User: What surface does my minibinder cover on its target, a plasmid stabilization protein from unclassified Devosia?

Target: MTKRAVLLAPRAEADLDRIALWIAEQGAPMTALEYVGRIRRFLASLDEFPERGRDYGAFRTGLRIVSFERRVVIAIVVRASRVEVQRVFSGGQDWRRAMRLHEDD

Starting binder: MDPFELYEELVREGPGPEELVERLEELAAAFRAQGREGGHRNILELLAEARRSRDASAPAPDDERARVYRRRFETYLRIAEVVVKRELARR

Folding the sequences together gives this model.
């Protein structure tokens, strides 16, 4: 069995927190914690099938864009021994523009 | 004093993980004492997450990771505020 860690960057962790708060503010705080939990379990599954999503390697080597339930867009970088989760965007965000701002930083 | 004002002050002052956990314990007990099972359950679930994050944050090695956890604790406090607000609205 190939050992491949799935690592969340600090910004991806902050993104998940933001999603949780947004859902809670829609009036469903229990749903918020449950939904983010489902996202985390999906992220953990990327260790087996990291080739999911669309290849954006032209922007950054190994970059892939994965969607979760057609509502959440996840930016990952696939490396030989690990998958790095860089960002988690909600469906209302312009993730393409945010990725350019992230690269400028 | 308004519970939202209390939580806003705590967020502004940047409470540590221990203070946040203590506040959530108090809030859970308050909901239980009032027979507000929905609020009690929601706060217990949030408390479990806050305790996990506190434990995971103990060896925060740099400023960036410290900011991540500080934001997460602020988010937990804001979620608690949502729960309190809904319980106060009474439906």
């Amino acid at each position: 069995m190939t050992k491949r860690a799935v690592l969340l960057a600090p910004r991806a962790e902050a993104d998940l927190d933001r999603i949780a708060l947004w859902i809670a503010e829609q009036g469903a705080p229990m749903t918020a914690l449950e939904y983010v939990g489902r996202i985390r379990r999906f992220l953990a599954s990327l260790d087996e099938f990291p080739e999911r999503g669309r290849d954006y390697g032209a922007f950054r080597t190994g970059l892939r864009i994965v969607s979760f339930e057609r509502r959440v867009v996840i930016a990952i970088v696939v490396r030989a021994s690990r998958v790095e989760v860089q960002r988690v965007f909600s469906g209302g965000q312009d993730w393409r523009r945010a990725m350019r701002l992230h690269e400028d930083d | 004093m308004d519970p939202f004002e209390l939580y806003e002050e705590l967020v502004r002052e940047g409470p540590g993980p221990e203070e946040l956990v203590e506040r959530l314990e108090e809030l859970a007990a308050a909901f239980r004492a009032q027979g507000r099972e929905g609020g009690h359950r929601n706060i217990l679930e949030l408390l479990a997450e806050a305790r996990r994050s506190r434990d995971a944050s103990a060896p925060a090695p740099d400023d960036e990771r410290a900011r991540v956890y500080r934001r997460r604790f602020e988010t937990y406090l804001r979620i608690a505020e949502v729960v309190v607000k809904r319980e106060l609205a009474r439906r």

Model: It covers a mostly helical face, where the target's acidic Glu13, Asp17 and Glu25 accompany nonpolar Pro10, Leu21, Ala24, Pro29, Met30 and Leu33. The binder's fourth helix makes most of the contact, helped by its third. All structures and binding outcomes here are computed rather than measured.

User: Binder Arg78 rests on target Leu21 and forms a salt bridge with Glu25. Does mutating arginine 78 to methionine make the binder less sticky?

Model: Yes, it is predicted to be less sticky. No reliable pose emerges, possibly because neutral methionine cannot keep the salt bridge.

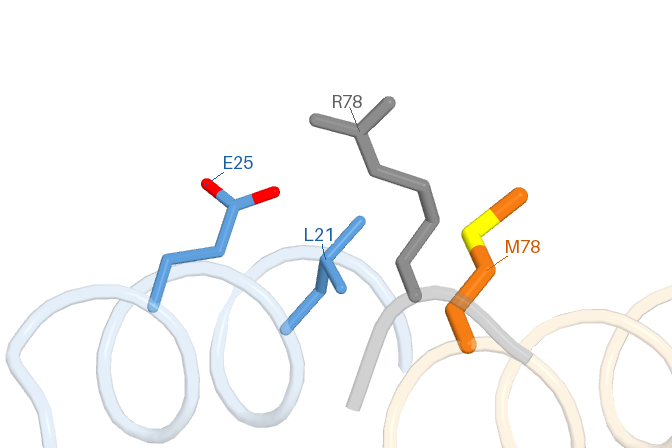
Arginine 78 to methionine by target Leu21 and Glu25, with the old side chain gray, the new orange and target residues blue. Throughout, dashed lines are the polar contacts of just the one model drawn; the text goes by what most predictions agree on, which may be fewer bonds.

User: Binder Val82 touches target Ala24 and Glu25. Would valine 82 to leucine be preferred over the starting design?

Model: No, the original is predicted to bind better. The variant's placement is uncertain; leucine branches farther from the backbone and may fit poorly.

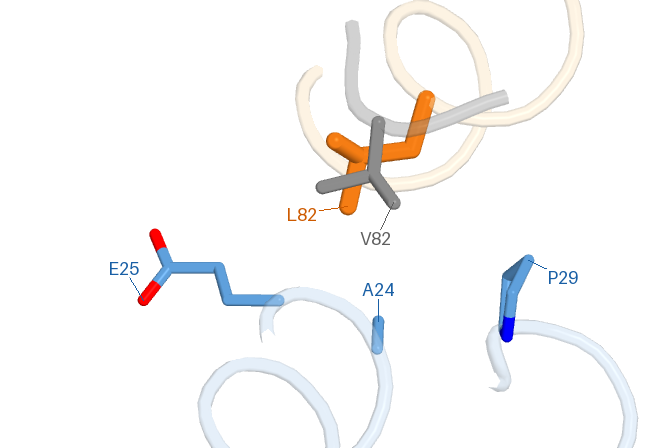
Valine 82 to leucine by target Ala24, Glu25 and Pro29.

User: Binder Glu45 lies against target Met30. Does glutamate 45 to arginine sacrifice binding strength?

Model: No, predicted strength is about the same. Arginine trades that contact for a salt bridge with target Glu34, perhaps an even exchange, and is not kept.

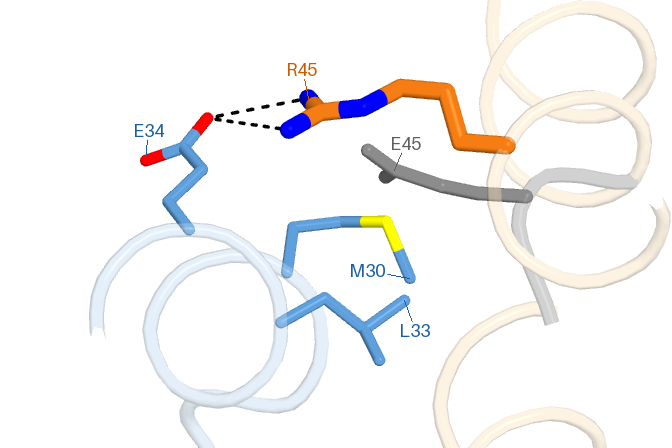
Glutamate 45 to arginine by target Met30, Leu33 and Glu34.

User: Arg23, in the binder's second helix, has no lasting target contact. Is the arginine 23 to valine variant worse at binding?

Model: No, it is predicted to be far better and becomes the current lead. Valine makes no lasting contact either, but binder Ile79 and Arg86 now reach target Pro29, while binder Val82 leaves target Glu25. The effect seems indirect, perhaps through how the helices settle.

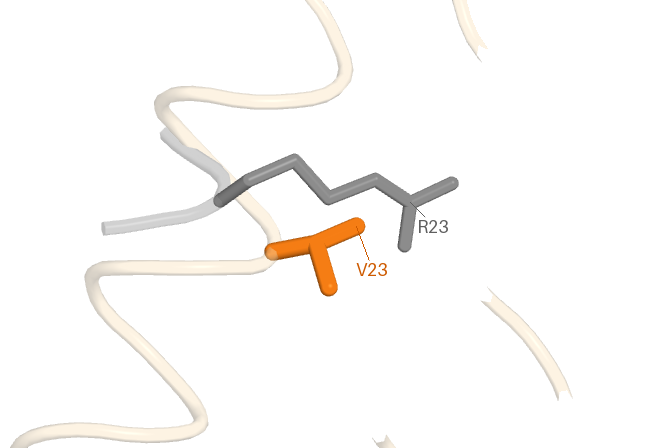
Arginine 23 to valine, with the old binder overlaid on the new pose.

User: Binder Arg72 forms salt bridges with target Glu13 and Asp17, near the target's like-charged Arg40. Does arginine 72 to tyrosine reduce stickiness?

Model: Yes, predicted stickiness drops sharply, with no dependable pose. Losing the bridges probably outweighs any relief from repulsion.

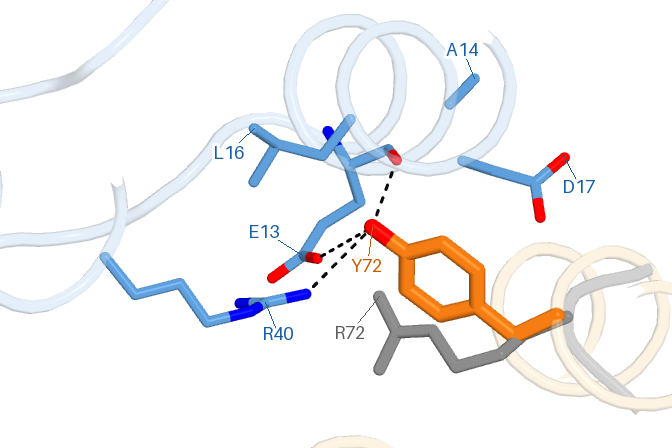
Arginine 72 to tyrosine by target Glu13, Asp17 and Arg40.

User: Take proline 17 to serine, glutamate 22 to alanine, asparagine 42 to serine and arginine 65 to glutamate. The first two lack steady target contacts; binder Asn42 touches target Met30, and binder Arg65 meets target Pro10 and hydrogen-bonds to Leu8's backbone. Is this variant preferred?

Model: No, the current lead is predicted to bind far better. Binder Ser42 only grazes target Met30, and binder Glu65 disengages. Binder Arg72 loses its bridge to target Asp17, and binder Arg86 its hydrogen bond to target Gly27 and contact with Pro29. Charge reversal near an acidic surface may contribute, but is not isolated.

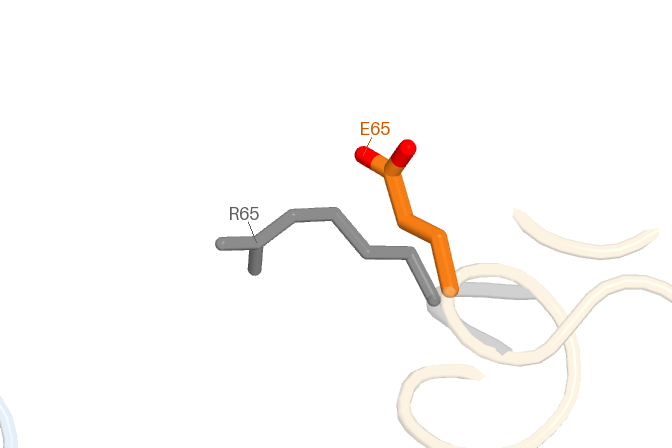
Arginine 65 to glutamate, with the old binder overlaid on the new pose.

User: Consider asparagine 42 to glycine, glutamate 64 to arginine, isoleucine 79 to methionine and arginine 86 to valine. The originals touch, respectively, target Met30; Pro10; Ala20, Leu21, Ala24 and Pro29; and Gly27 and Pro29. Is strength sacrificed?

Model: No, modelled strength is preserved, and the current lead stays. Binder Arg64 still touches target Pro10, while contacts thin at the other mutated positions. A new contact between binder Val68 and target Ala14 may compensate.

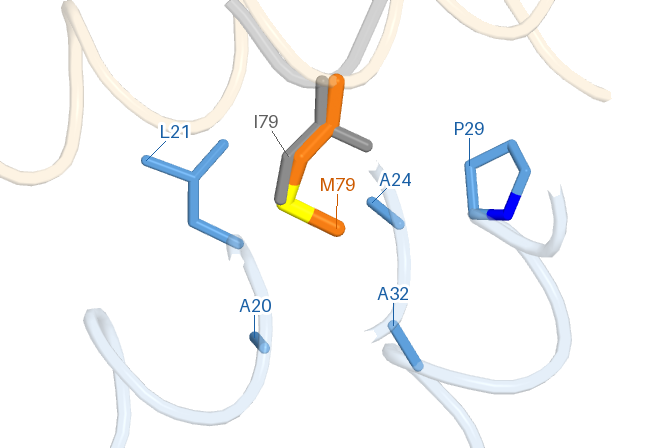
Isoleucine 79 to methionine by target Ala20, Leu21, Ala24 and Pro29.

User: Binder Leu46 sits against target Met30 and Leu33. Is leucine 46 to methionine worse for binding?

Model: Yes, it is predicted to be worse. Methionine keeps only target Leu33, suggesting that branched leucine fills this nonpolar spot better.

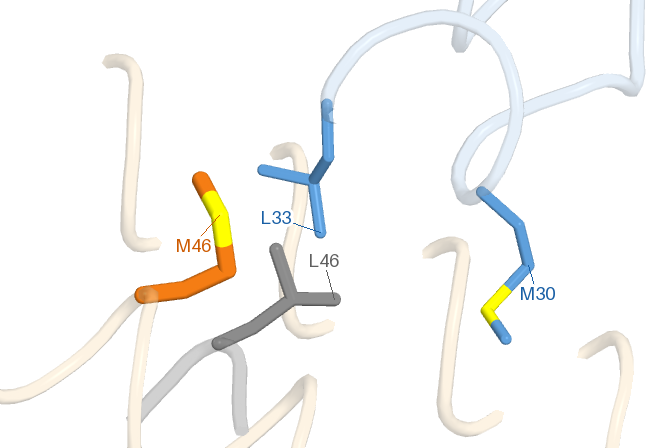
Leucine 46 to methionine by target Met30 and Leu33.

User: Take glutamate 45 to threonine, arginine 65 to lysine, valine 68 to arginine and arginine 86 to tyrosine. The originals meet, in order, target Met30; Leu8 and Pro10; Pro10 and Glu13; and Gly27 and Pro29. Is the binder less sticky?

Model: Yes, it is expected to be much less sticky. Without a trustworthy pose, contacts cannot show which mutation is responsible.

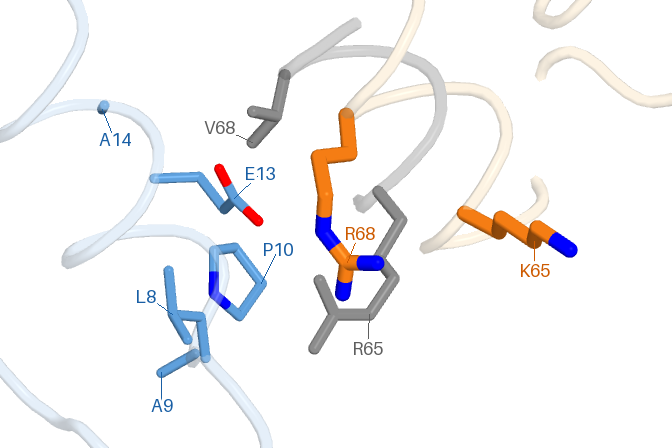
Valine 68 to arginine and arginine 65 to lysine by target Leu8, Pro10 and Glu13.

User: Binder Arg86 touches target Gly27 and Pro29, hydrogen-bonding to the glycine's backbone. Would arginine 86 to glutamine be preferred?

Model: Yes, it is predicted to bind better and joins Val23 in the current lead. Glutamine keeps the hydrogen bond and the target Pro29 contact, so a shorter, neutral donor apparently suffices.

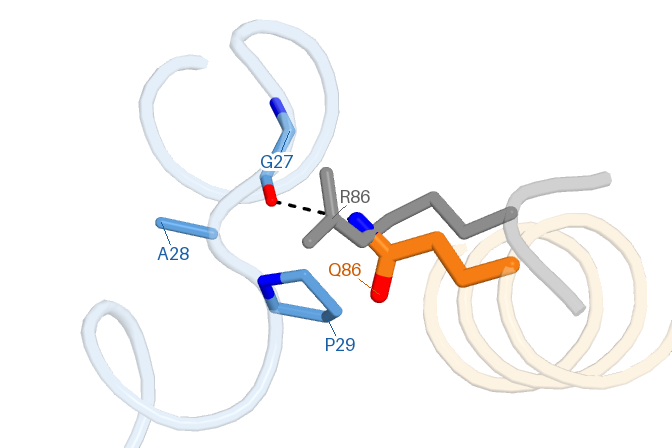
Arginine 86 to glutamine by target Gly27, Ala28 and Pro29.

User: Binder Ile79 now nestles among target Ala20, Leu21, Ala24, Pro29 and Leu33. Does isoleucine 79 to valine sacrifice strength?

Model: Yes, computed strength falls. Valine retains only target Ala24 and Pro29 and seems too small for this patch, although binder Glu49 picks up target Leu33.

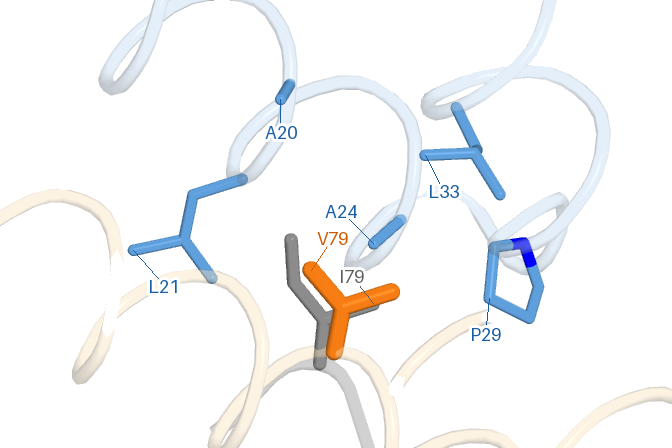
Isoleucine 79 to valine by target Ala20, Leu21, Ala24, Pro29 and Leu33.

User: Consider arginine 65 to leucine, tyrosine 69 to asparagine, tyrosine 76 to phenylalanine and valine 82 to aspartate. The originals contact, respectively, target Leu8 and Pro10; Glu13, faintly; Leu33; and Pro29. Is binding worse?

Model: Yes, predicted binding is far worse, and the pose is unresolved. Losing a hydrogen bond donor and placing aspartate near target Glu25 could both hurt, though neither is tested alone.

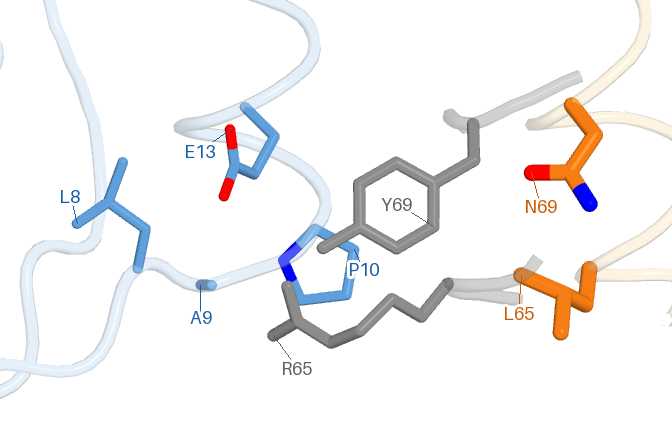
Arginine 65 to leucine and tyrosine 69 to asparagine, overlaid on the earlier pose by target Leu8, Pro10 and Glu13.

User: Take asparagine 42 to aspartate, glutamate 64 to aspartate, valine 68 to phenylalanine and valine 83 to tyrosine. The originals touch, in order, target Met30; Pro10; Pro10, Glu13 and Ala14; and Pro29. Does stickiness fall?

Model: Yes, modelled stickiness falls steeply. Binder Asp64 loses target Pro10, while the others keep their partners and binder Tyr83 adds target Met30. The aromatic rings may be too bulky, but contacts alone do not explain so large a drop.

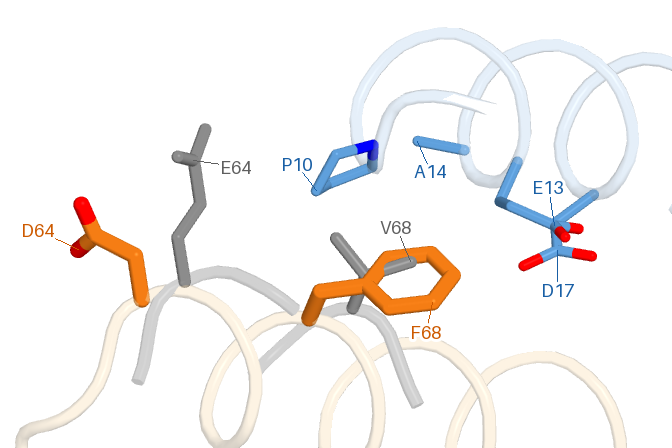
Valine 68 to phenylalanine and glutamate 64 to aspartate by target Pro10, Glu13 and Ala14.

User: Consider leucine 20 to glutamine, asparagine 42 to aspartate, threonine 75 to alanine and valine 82 to isoleucine. The leucine has no stable target contact; the others touch target Met30, Leu21 and Pro29, respectively. Is this variant preferred?

Model: Yes, it is predicted to bind better, and all four mutations enter the current lead. Binder Gln20 stays off the interface, Asp42 keeps target Met30, and binder Ala75 only brushes target Leu21. Binder Ile82 spans target Ala24, Glu25 and Pro29, which may help, though no mutation can be credited alone.

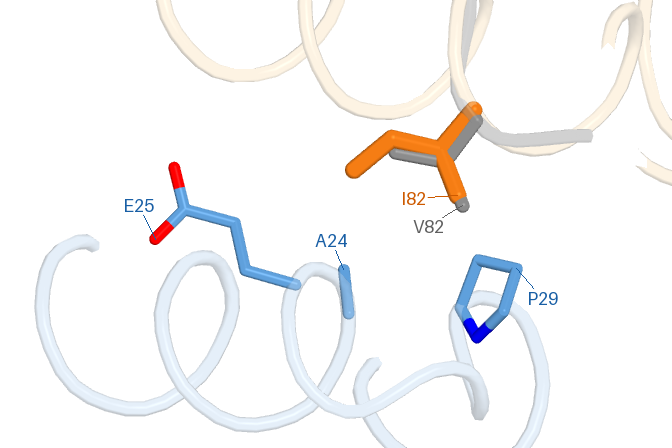
Valine 82 to isoleucine by target Ala24, Glu25 and Pro29.

User: Take glutamate 64 to methionine, arginine 72 to lysine, isoleucine 79 to leucine and glutamine 86 to asparagine. The originals engage, in order, target Pro10; Glu13 and Asp17; the patch around Ala24; and Gly27 and Pro29. Is strength sacrificed?

Model: Yes, predicted strength drops greatly. The salt bridges and backbone hydrogen bond survive, but binder Met64 loses target Pro10, Leu79 loses target Ala20 and Leu33, and binder Asn86 loses target Pro29. Binder Glu45 replaces Leu46 against target Leu33. Poorer packing overall is a plausible cause.

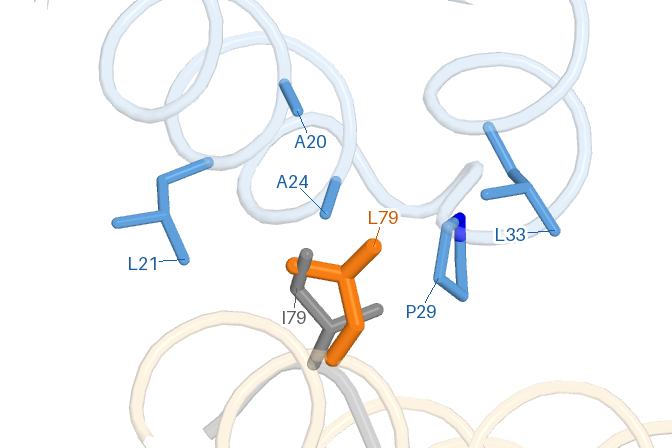
Isoleucine 79 to leucine by target Ala20, Leu21, Ala24, Pro29 and Leu33.

User: The binder's own Glu25, in its second helix, has no persistent target contact. Is glutamate 25 to alanine worse for binding?

Model: No, predicted binding is comparable, probably because alanine also stays off the interface. The current lead stands.

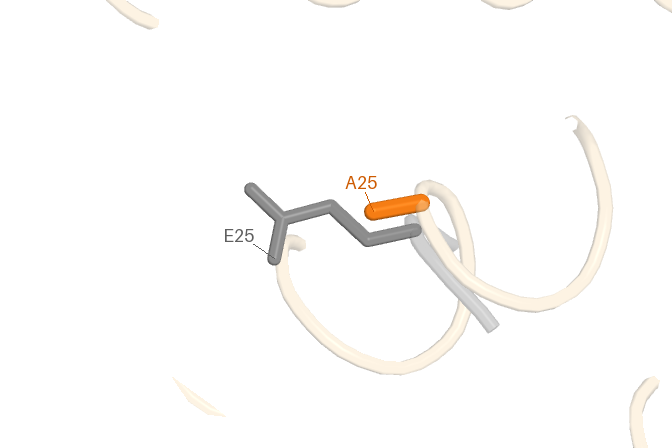
Glutamate 25 to alanine, with no target residue nearby.

User: Binder His40, in the third helix, also lacks a steady target partner. Does histidine 40 to glutamine reduce stickiness?

Model: No, it is predicted to be about equally sticky. Glutamine finds no partner either and is not kept.

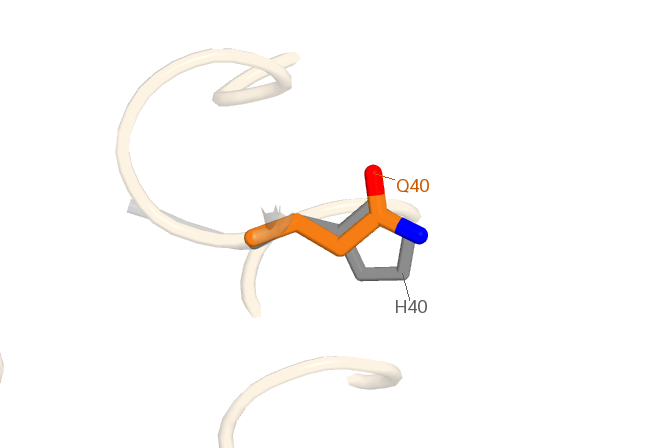
Histidine 40 to glutamine, with no target residue nearby.

User: Consider glutamate 37 to arginine, aspartate 42 to serine, arginine 65 to glutamate and tyrosine 76 to alanine. The first has no regular target contact; the others meet target Met30; Leu8 and Pro10; and Leu33. Would this variant be preferred?

Model: No, the current lead is expected to bind far better. None of the new residues holds the target, and binder Arg72 loses its bridge to target Asp17. These losses probably add up.

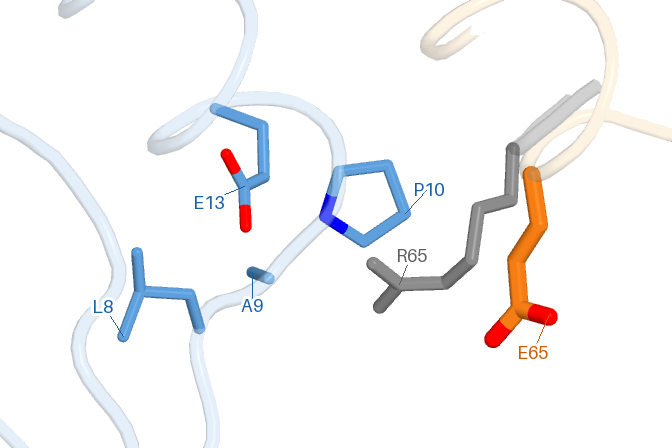
Arginine 65 to glutamate by target Leu8, Pro10 and Glu13.

User: Which design is best overall?

Model: The best is: MDPFELYEELVREGPGPEEQVEVLEELAAAFRAQGREGGHRDILELLAEARRSRDASAPAPDDERARVYRRRFEAYLRIAEIVVKQELARR

It carries Gln20, Val23, Asp42, Ala75, Ile82 and Gln86, has a confidently modelled interface, and is predicted to bind far better than the start.

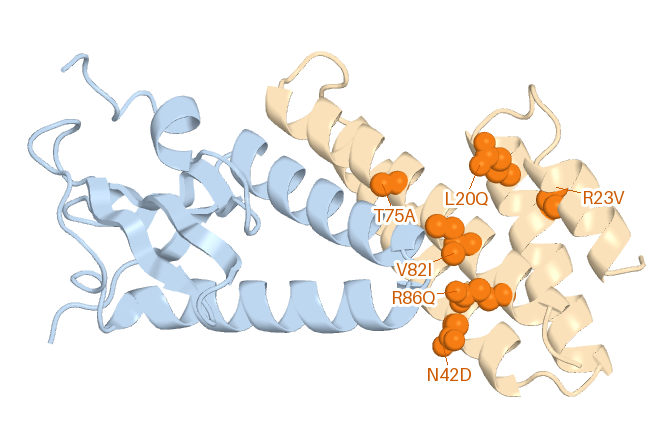
The final complex, with the target pale blue, the binder pale orange and mutated side chains as orange spheres.

User: What does this target want from a binder?

Model: The predictions favor arginines at binder positions 72 and 78, facing the target's acidic residues, and hydrogen bond donors for its backbone: Arg65 for target Leu8 and Gln86 for target Gly27.

They also favor branched nonpolar side chains, with binder Leu46 and Ile79 covering the target's hydrophobic patch. Binder Val68, Tyr76, Ile82 and Val83 extend the packing, although their support comes from combined mutations. Away from the interface, binder Val23 is strongly favored over arginine.

The predictions argue against removing the salt bridges, shrinking position 79, or placing methionine at 46 or leucine at 82. More tentatively, they disfavor acidic residues at 65 or 82 and aromatic rings at 68 or 83.